Mutations in a nanobody designed against a DinB family protein

An arginine on one helix of the target, a DinB family protein from an Actinomycetes bacterium, meets both an aspartate and a tryptophan of the starting nanobody. All structures and binding effects here are computed, and only experiments could confirm them.

Target: MRCTRAATTSSTSAASCDRCAASEPAVSGYVCPECGLDYDTISPSDAVAAVRSFPRRYREKLLGFTDDTADDLDAVVRRRPEPSVWSALEYTAHVRDMLEWMADAIRRMNHEREPTVDWFDPDKRALADRYNDQDPVRVLDGLTAAADRLAVVLRDVDAGDWGRLGDFPWGSRDMLTMARNAVHEGAHHLRDVDRVLRAVVGHPPPPA

Starting nanobody: EVQLVESGGGLVQAGGSLRLSCVASGIKIEDSDMAWYRQPPGNERDWVATIWGVLTLYADSVKGRFTVSRDNAKNTLYLQMNSLEPEDTATYYCWDEIYDIWGQGTLVTVSS

In silico complex, binder last:
């Protein structure tokens, strides 16, 4: 099942767009039409810096988003704005699992010759692991661990090896594309987290 | 006290360029996540561009024409706007995501 791309005239599709990031073609010049990320602007060192920044950014969104009508932040981060749209906690748990998966995939691509890399369905994983029932602090700790591991894995790649391939269900991808996919997952869904939190608390921009 | 002050708006012909500035006080912008928004006359505030450390993100409508940047020594966020179109007419606001603080806005008018 593919993510809905720019064919929808309204907001982001109900399904997670992680497949868009993880399954994007290995084509230079890709720019995500939804979040605005341009893959060509991301060097390997940029990817490390971006990945290391996500734990702080997600923690600030999940634990620091407050208004004067929301006494229970735990309940706010679990609230879906609509039944078919993930909560902030669900998006965060998804990013945790995607970064962990990408860290393992890139590590294998760096040490094995063209490994076959398995995929998981994000919607099925979110239900099976009951993302929305998880403890937000533990989810954020897991995201931190996944981001730190991925950053180490990325830094271990020698400059000449970024073209090494993995065999994915959607075709071959190199390590540089996978690093850019990881940055895309973190950046894209950080915007999703912000959007859904604003929707559930009804927090308009300050007056001009 | 944290304060953001935009400047650099004005009247410009279509096809022209402007650079907006947002001077911050009370924070160091190098440690912050910031964005530009715009509010066209009679419309809601729209996202324009974001800067998160090494990452810059752009709305599809401004991609390739606008560039967000910052000068940490001057504690200033910039928006370079090129190839301006009448549809870019709006009040432009800078926003600090960490402190959830907006500037007062600066008006950009692009005439035909």
């Amino acid at each position: 099942m593919r993510c809905t791309r720019a064919a929808t005239t309204s907001s982001t599709s109900a399904a997670s767009c992680d497949r868009c990031a993880a399954s994007e073609p290995a084509v230079s010049g890709y720019v995500c039409p939804e979040c605005g990320l341009d893959y060509d602007t991301i060097s390997p060192s940029d990817a490390v810096a971006a990945v290391r920044s996500f734990p702080r950014r997600y923690r600030e969104k999940l634990l620091g988003f407050t208004d004067d009508t929301a006494d229970d932040l735990d309940a706010v981060v679990r609230r879906r704005p609509e039944p078919s749209v993930w909560s902030a906690l669900e998006y965060t748990a998804h990013v945790r699992d995607m970064l962990e998966w990408m860290a393992d995939a890139i590590r294998r691509m760096n040490h094995e010759r063209e490994p076959t890399v398995d995929w998981f369905d994000p919607d099925k994983r979110a239900l099976a692991d009951r993302y929305n029932d998880q403890d937000p602090v533990r989810v954020l700790d897991g995201l931190t661990a996944a981001a730190d591991r991925l950053a180490v894995v990325l830094r271990d790649v020698d400059a000449g090896d970024w073209g090494r391939l993995g065999d994915f269900p959607w075709g071959s991808r190199d390590m540089l594309t996978m690093a850019r996919n990881a940055v895309h997952e973190g950046a894209h869904h950080l915007r999703d987290v912000d959007r859904v939190l604003r929707a559930v608390v009804g927090h308009p921009p300050p007056p001009a | 006290e944290v304060q953001l002050v935009e400047s650099g708006g004005g009247l410009v012909q279509a096809g022209g360029s402007l650079r907006l500035s947002c001077v911050a006080s009370g924070i160091k912008i190098e440690d912050s996540d910031m964005a530009w928004y715009r509010q066209p006359p009679g419309n809601e505030r729209d996202w324009v561009a974001t800067i998160w450390g090494v990452l810059t993100l752009y709305a599809d409508s401004v991609k390739g024409r606008f560039t967000v940047s910052r000068d940490n020594a001057k504690n200033t966020l910039y928006l370079q706007m090129n190839s301006l179109e009448p549809e870019d007419t709006a009040t432009y606001y800078c926003w600090d995501e960490i402190y959830d603080i907006w500037g007062q806005g600066t008006l950009v008018t692009v005439s035909s």

Numbering runs sequentially along each chain, without an antibody scheme. The arginine is target R57, which forms a salt bridge with binder D33 in CDR1 and touches binder W52 in CDR2. The starting design is the first running best, and each mutant is made from the running best and compared with it.

Per the model, G53A with V54S probably lowers affinity greatly, and the pair is dropped. Binder G53 grazes target R57, while V54 rests against target D46 and A49. Serine gives up nonpolar surface and alanine restricts the backbone, but the mutant has no reliable pose to show whether either matters.

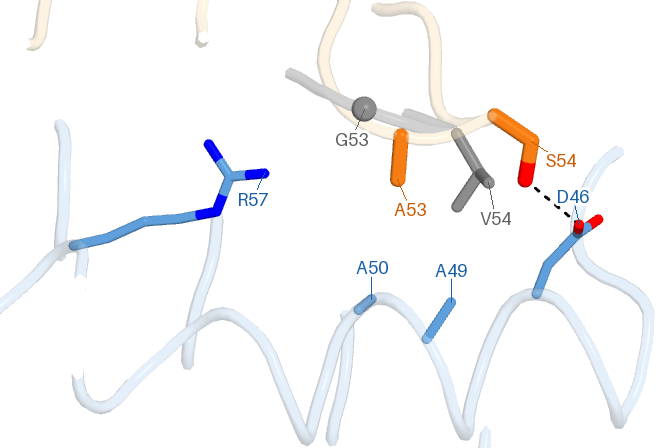
Binder V54S and G53A near target D46, A49, A50 and R57, with old side chains gray, new ones orange and target residues blue. In every panel, a dashed line is a polar contact in that particular model; the text goes by what most predictions agree on, which may be fewer bonds.

With Y58I and D100E, predicted binding gets better, and this mutant becomes the running best. Binder Y58 only brushes target G36, whereas I58 makes a backbone-to-backbone hydrogen bond with it. In CDR3, E100 turns a marginal contact with target R198 into a salt bridge, plausibly because glutamate reaches farther. Binder R45 also gains contact with target P207, and D33 no longer lies near the like-charged target E60. Neither mutation can be credited alone.

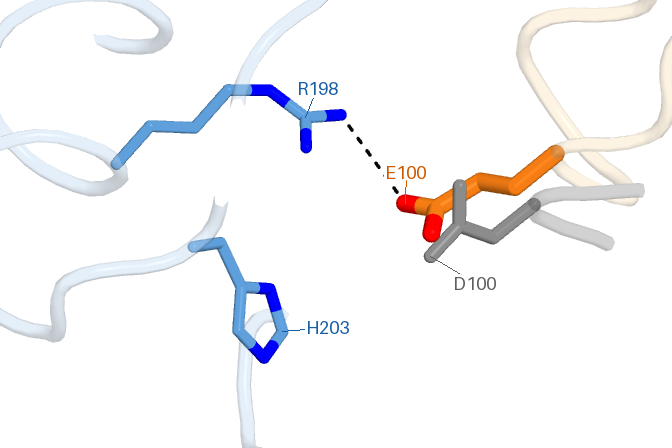
Binder D100E with target R198 and H203.

G53H, E97Y and I98V together probably leave the binder holding the target far less tightly. Histidine adds bulk beside target R57, and tyrosine removes the charge that pairs binder E97 with target K61; binder I98 has only a faint contact with target E60. No dependable pose emerges, and the mutant is set aside.

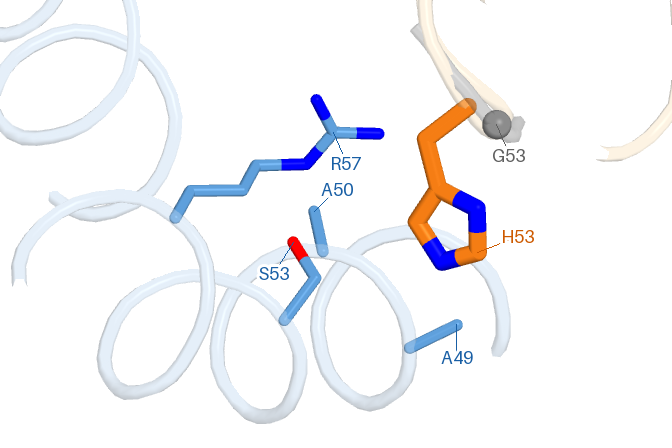
Binder G53H with target A49, A50, S53 and R57.

The L57Q and I58L mutant shows much poorer predicted binding and is discarded. Binder L57 lies against target G36 and L37, a patch that may suit a polar amide badly. Leucine at 58 could also disturb the backbone hydrogen bond, though the modelled pose is too uncertain to tell.

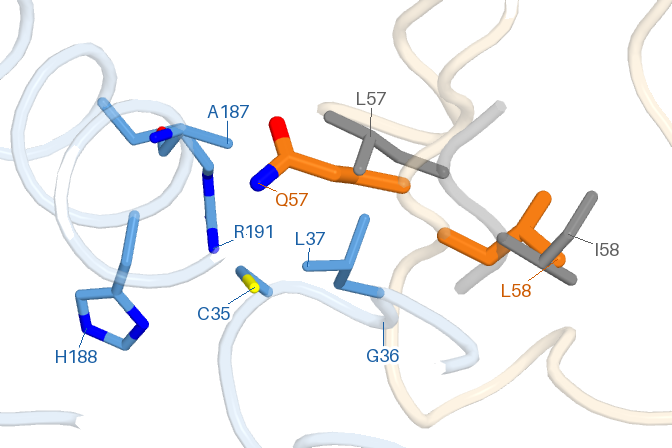
Binder L57Q and I58L with target C35, G36, L37, A187 and R191.

According to the model, T50D with G53W probably cuts affinity sharply, so neither is kept. Binder T50 barely reaches target R191, and an aspartate might pair with that arginine, but the mutant cannot be placed with confidence. Tryptophan may be too large for the space around binder G53.

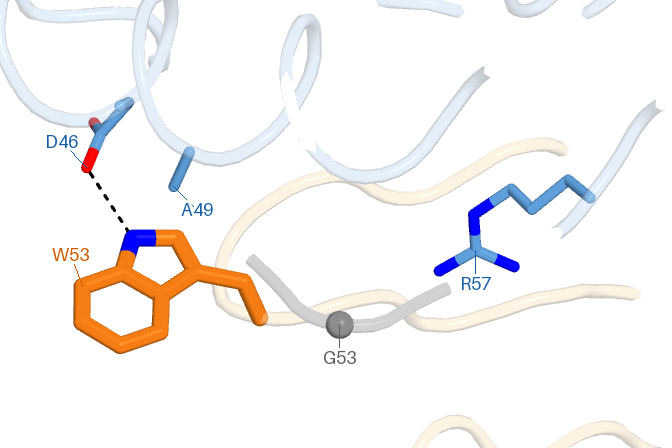
Binder G53W with target D46, A49 and R57.

When it comes to W52M, L57M and E97S, predicted binding improves, and all are carried into the new running best. Binder M52 keeps the tryptophan's contacts with target R57 and L190 but gives up A187 and R191. Binder M57 retains target G36 and L37 and now reaches A187, suggesting that the flexible methionines share this surface well. Binder S97 loses the salt bridge to target K61 but also escapes the like charge of target D194. Elsewhere, binder L55 gains target L37, and binder W47 leaves target R191. The gain belongs to the set as a whole.

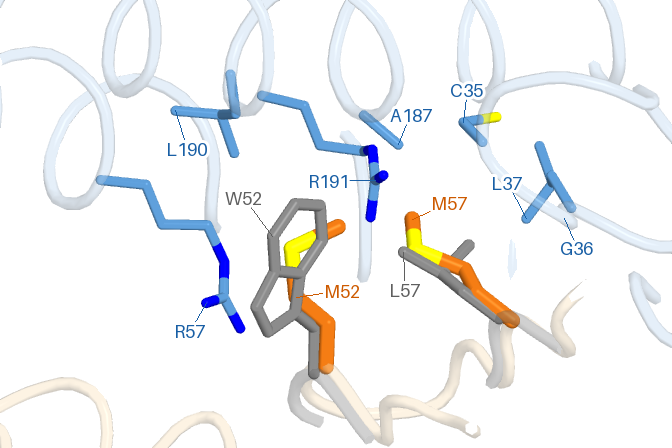
Binder W52M and L57M with target G36, L37, R57, A187, L190 and R191.

M52Q with I58Y probably leaves the binder attached less tightly, and the running best stands. Binder Q52 still touches target R57 but loses L190, consistent with an amide being a poorer partner for leucine. Restoring tyrosine at 58 forfeits the hydrogen bond to target G36, and binder M57 slips off target A187.

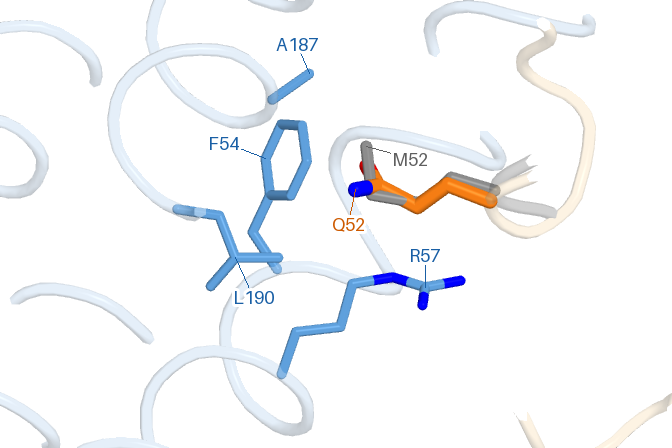
Binder M52Q with target F54, R57, A187 and L190.

The mutant carrying M52S, T56A and I58L shows far weaker predicted binding and is dropped. Serine is probably too short to span target R57 and L190 as binder M52 does. Binder T56 only skims target G36, L37, D38 and T41, while I58 supplies the backbone hydrogen bond. Without a credible pose, the cause remains open.

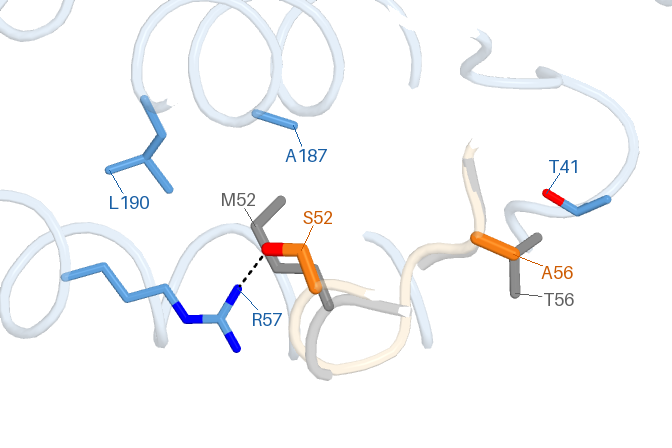
Binder M52S and T56A with target T41, R57, A187 and L190.

Per the model, L55N with I58R probably lowers affinity a great deal, and neither is retained. Binder L55 sits among target L37, I42, A50 and V183, a nonpolar pocket where asparagine would likely lack hydrogen-bond partners. Arginine adds a long, charged side chain beside target G36. The mutant's pose is unreliable.

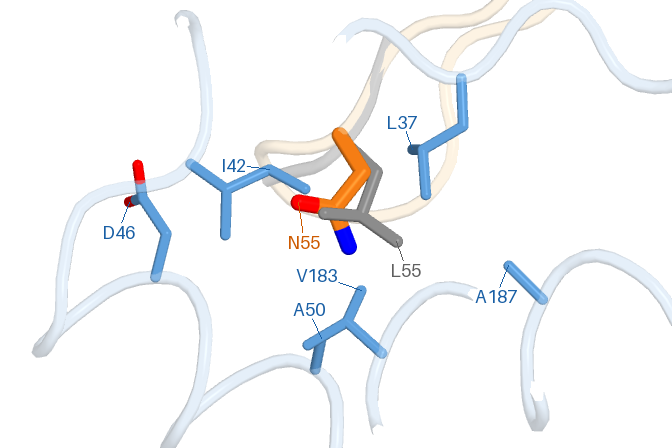
Binder L55N, laid onto the earlier design's pose, with target L37, I42, A50 and V183.

With D31G, D33Y and I58T, predicted binding gets much worse, and the mutant is set aside. Binder D31 has no lasting target contact, but tyrosine at 33 cannot keep the salt bridge to target R57. Threonine retains isoleucine's branching at 58 while adding polarity. No trustworthy pose separates these effects.

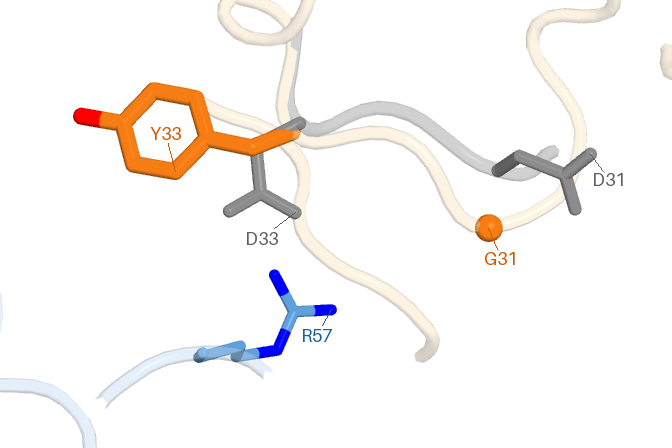
Binder D33Y and D31G, laid onto the earlier design's pose, with target R57.

V54L with L55M probably leaves the binder far more loosely bound, and the pair is dropped. Both mutations preserve nonpolar character, yet the model finds no convincing pose. Shape may therefore matter where binder V54 meets target D46 and A49, or where L55 fills its pocket.

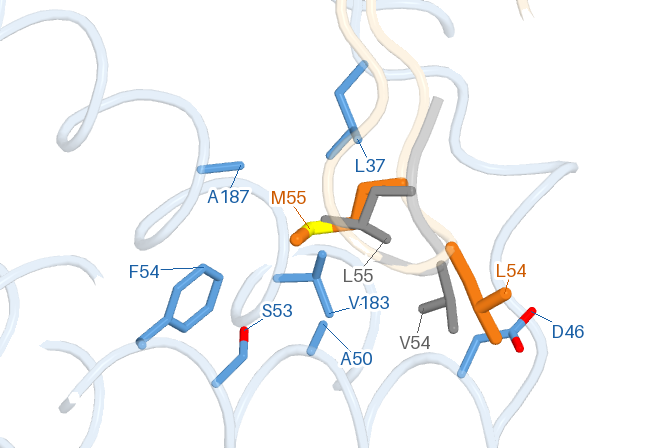
Binder L55M and V54L with target L37, D46, A50, V183 and A187.

The M52F, G53E and V54H mutant shows much poorer predicted binding and is not kept. Binder F52 holds target R57 and L190 and adds F54 and A187, while binder E53 touches target S53 and forms salt bridges with R56 and R57. However, binder H54 scarcely touches target D46 and A49, and binder L55 loses target A50. The loop may sit less snugly, but the contacts do not explain so large a drop.

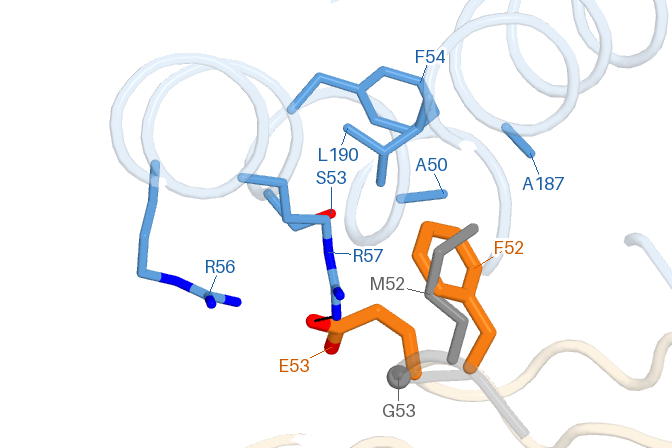
Binder M52F and G53E with target S53, F54, R56, R57, A187 and L190.

In the model, D33E, L55Y and T56S together probably reduce affinity greatly, and all are discarded. Glutamate keeps the charge facing target R57 but lengthens the side chain, and serine trims a lightly engaged threonine. Tyrosine may overfill the pocket around binder L55, although no firm pose confirms this.

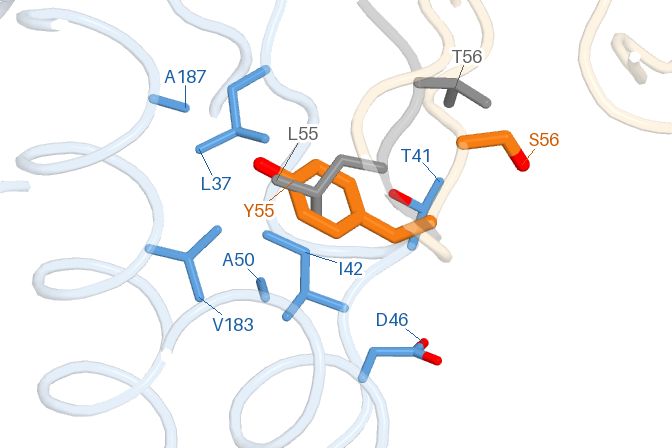
Binder L55Y and T56S with target L37, T41, I42, A50 and V183.

As for E30D with M57F, predicted binding stays about where it was, so the running best is unchanged. Binder position 30 makes no steady contact with either side chain. Binder F57 keeps target G36, L37 and A187 and adds C35, suggesting room for an aromatic ring. Binder T56 gains a backbone hydrogen bond with target D38, while binder Y37 loses target P206, and these shifts may offset each other.

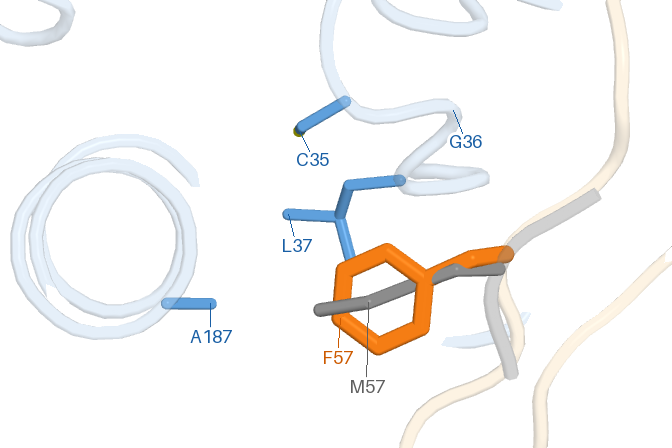
Binder M57F with target C35, G36, L37 and A187.

D33N, L55N and I58V probably leave the binder gripping the target far less tightly, and the mutant is dropped. Asparagine removes the charge paired with target R57 and again puts a polar group into the pocket of binder L55, while valine shortens the residue beside target G36. The pose is too doubtful to apportion the loss.

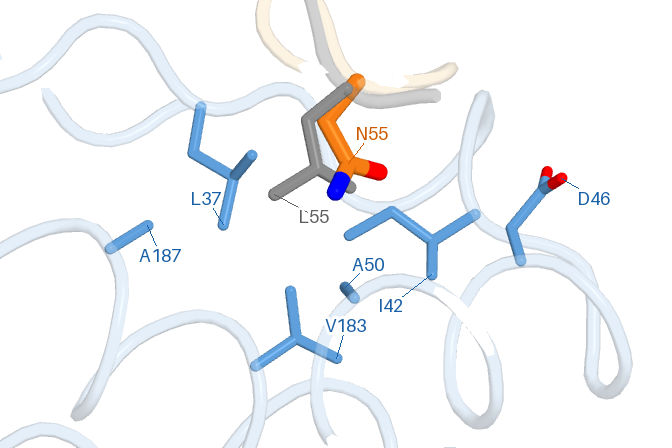
Binder L55N, laid onto the earlier design's pose, with target L37, I42, A50 and V183.

The best design overall carries W52M, L57M, Y58I, E97S and D100E. It is predicted to bind far better than the start, and its modelled interface is confident.

Final nanobody: EVQLVESGGGLVQAGGSLRLSCVASGIKIEDSDMAWYRQPPGNERDWVATIMGVLTMIADSVKGRFTVSRDNAKNTLYLQMNSLEPEDTATYYCWDSIYEIWGQGTLVTVSS

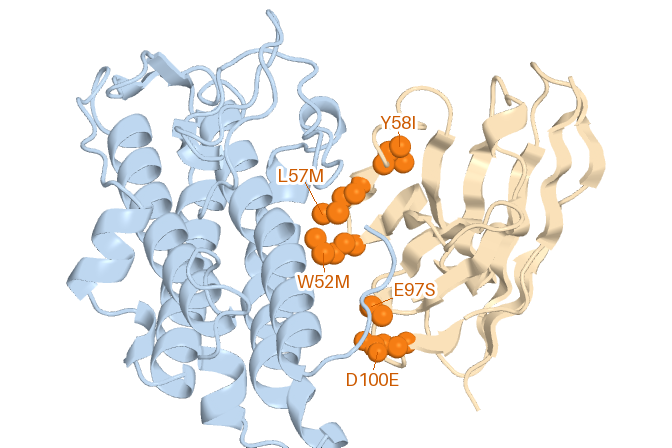
The final complex, with the target pale blue, the binder pale orange and side chains that differ from the start as orange spheres.

For this target, the predictions favor a largely nonpolar CDR2 supported by acidic residues that face arginines. Binder M52 covers target R57 and L190, V54 meets target D46 and A49, and L55 fills the pocket of target L37, I42, A50 and V183. Position 57 suits methionine or, apparently, phenylalanine, and I58 accompanies a backbone hydrogen bond to target G36. Binder D33 and E100 pair with target R57 and R198, whereas the salt bridge from position 97 appears dispensable. At the periphery, binder Y37, R45, W47 and W95 lie against the target's P206 to A208 tail, and binder K63 touches target V31.

The predictions argue against replacing binder G53 or D33, putting polar side chains at 52, 54, 55 or 57, and reshaping V54 and L55. Because every mutant combines mutations, these cautions are inferences about individual positions.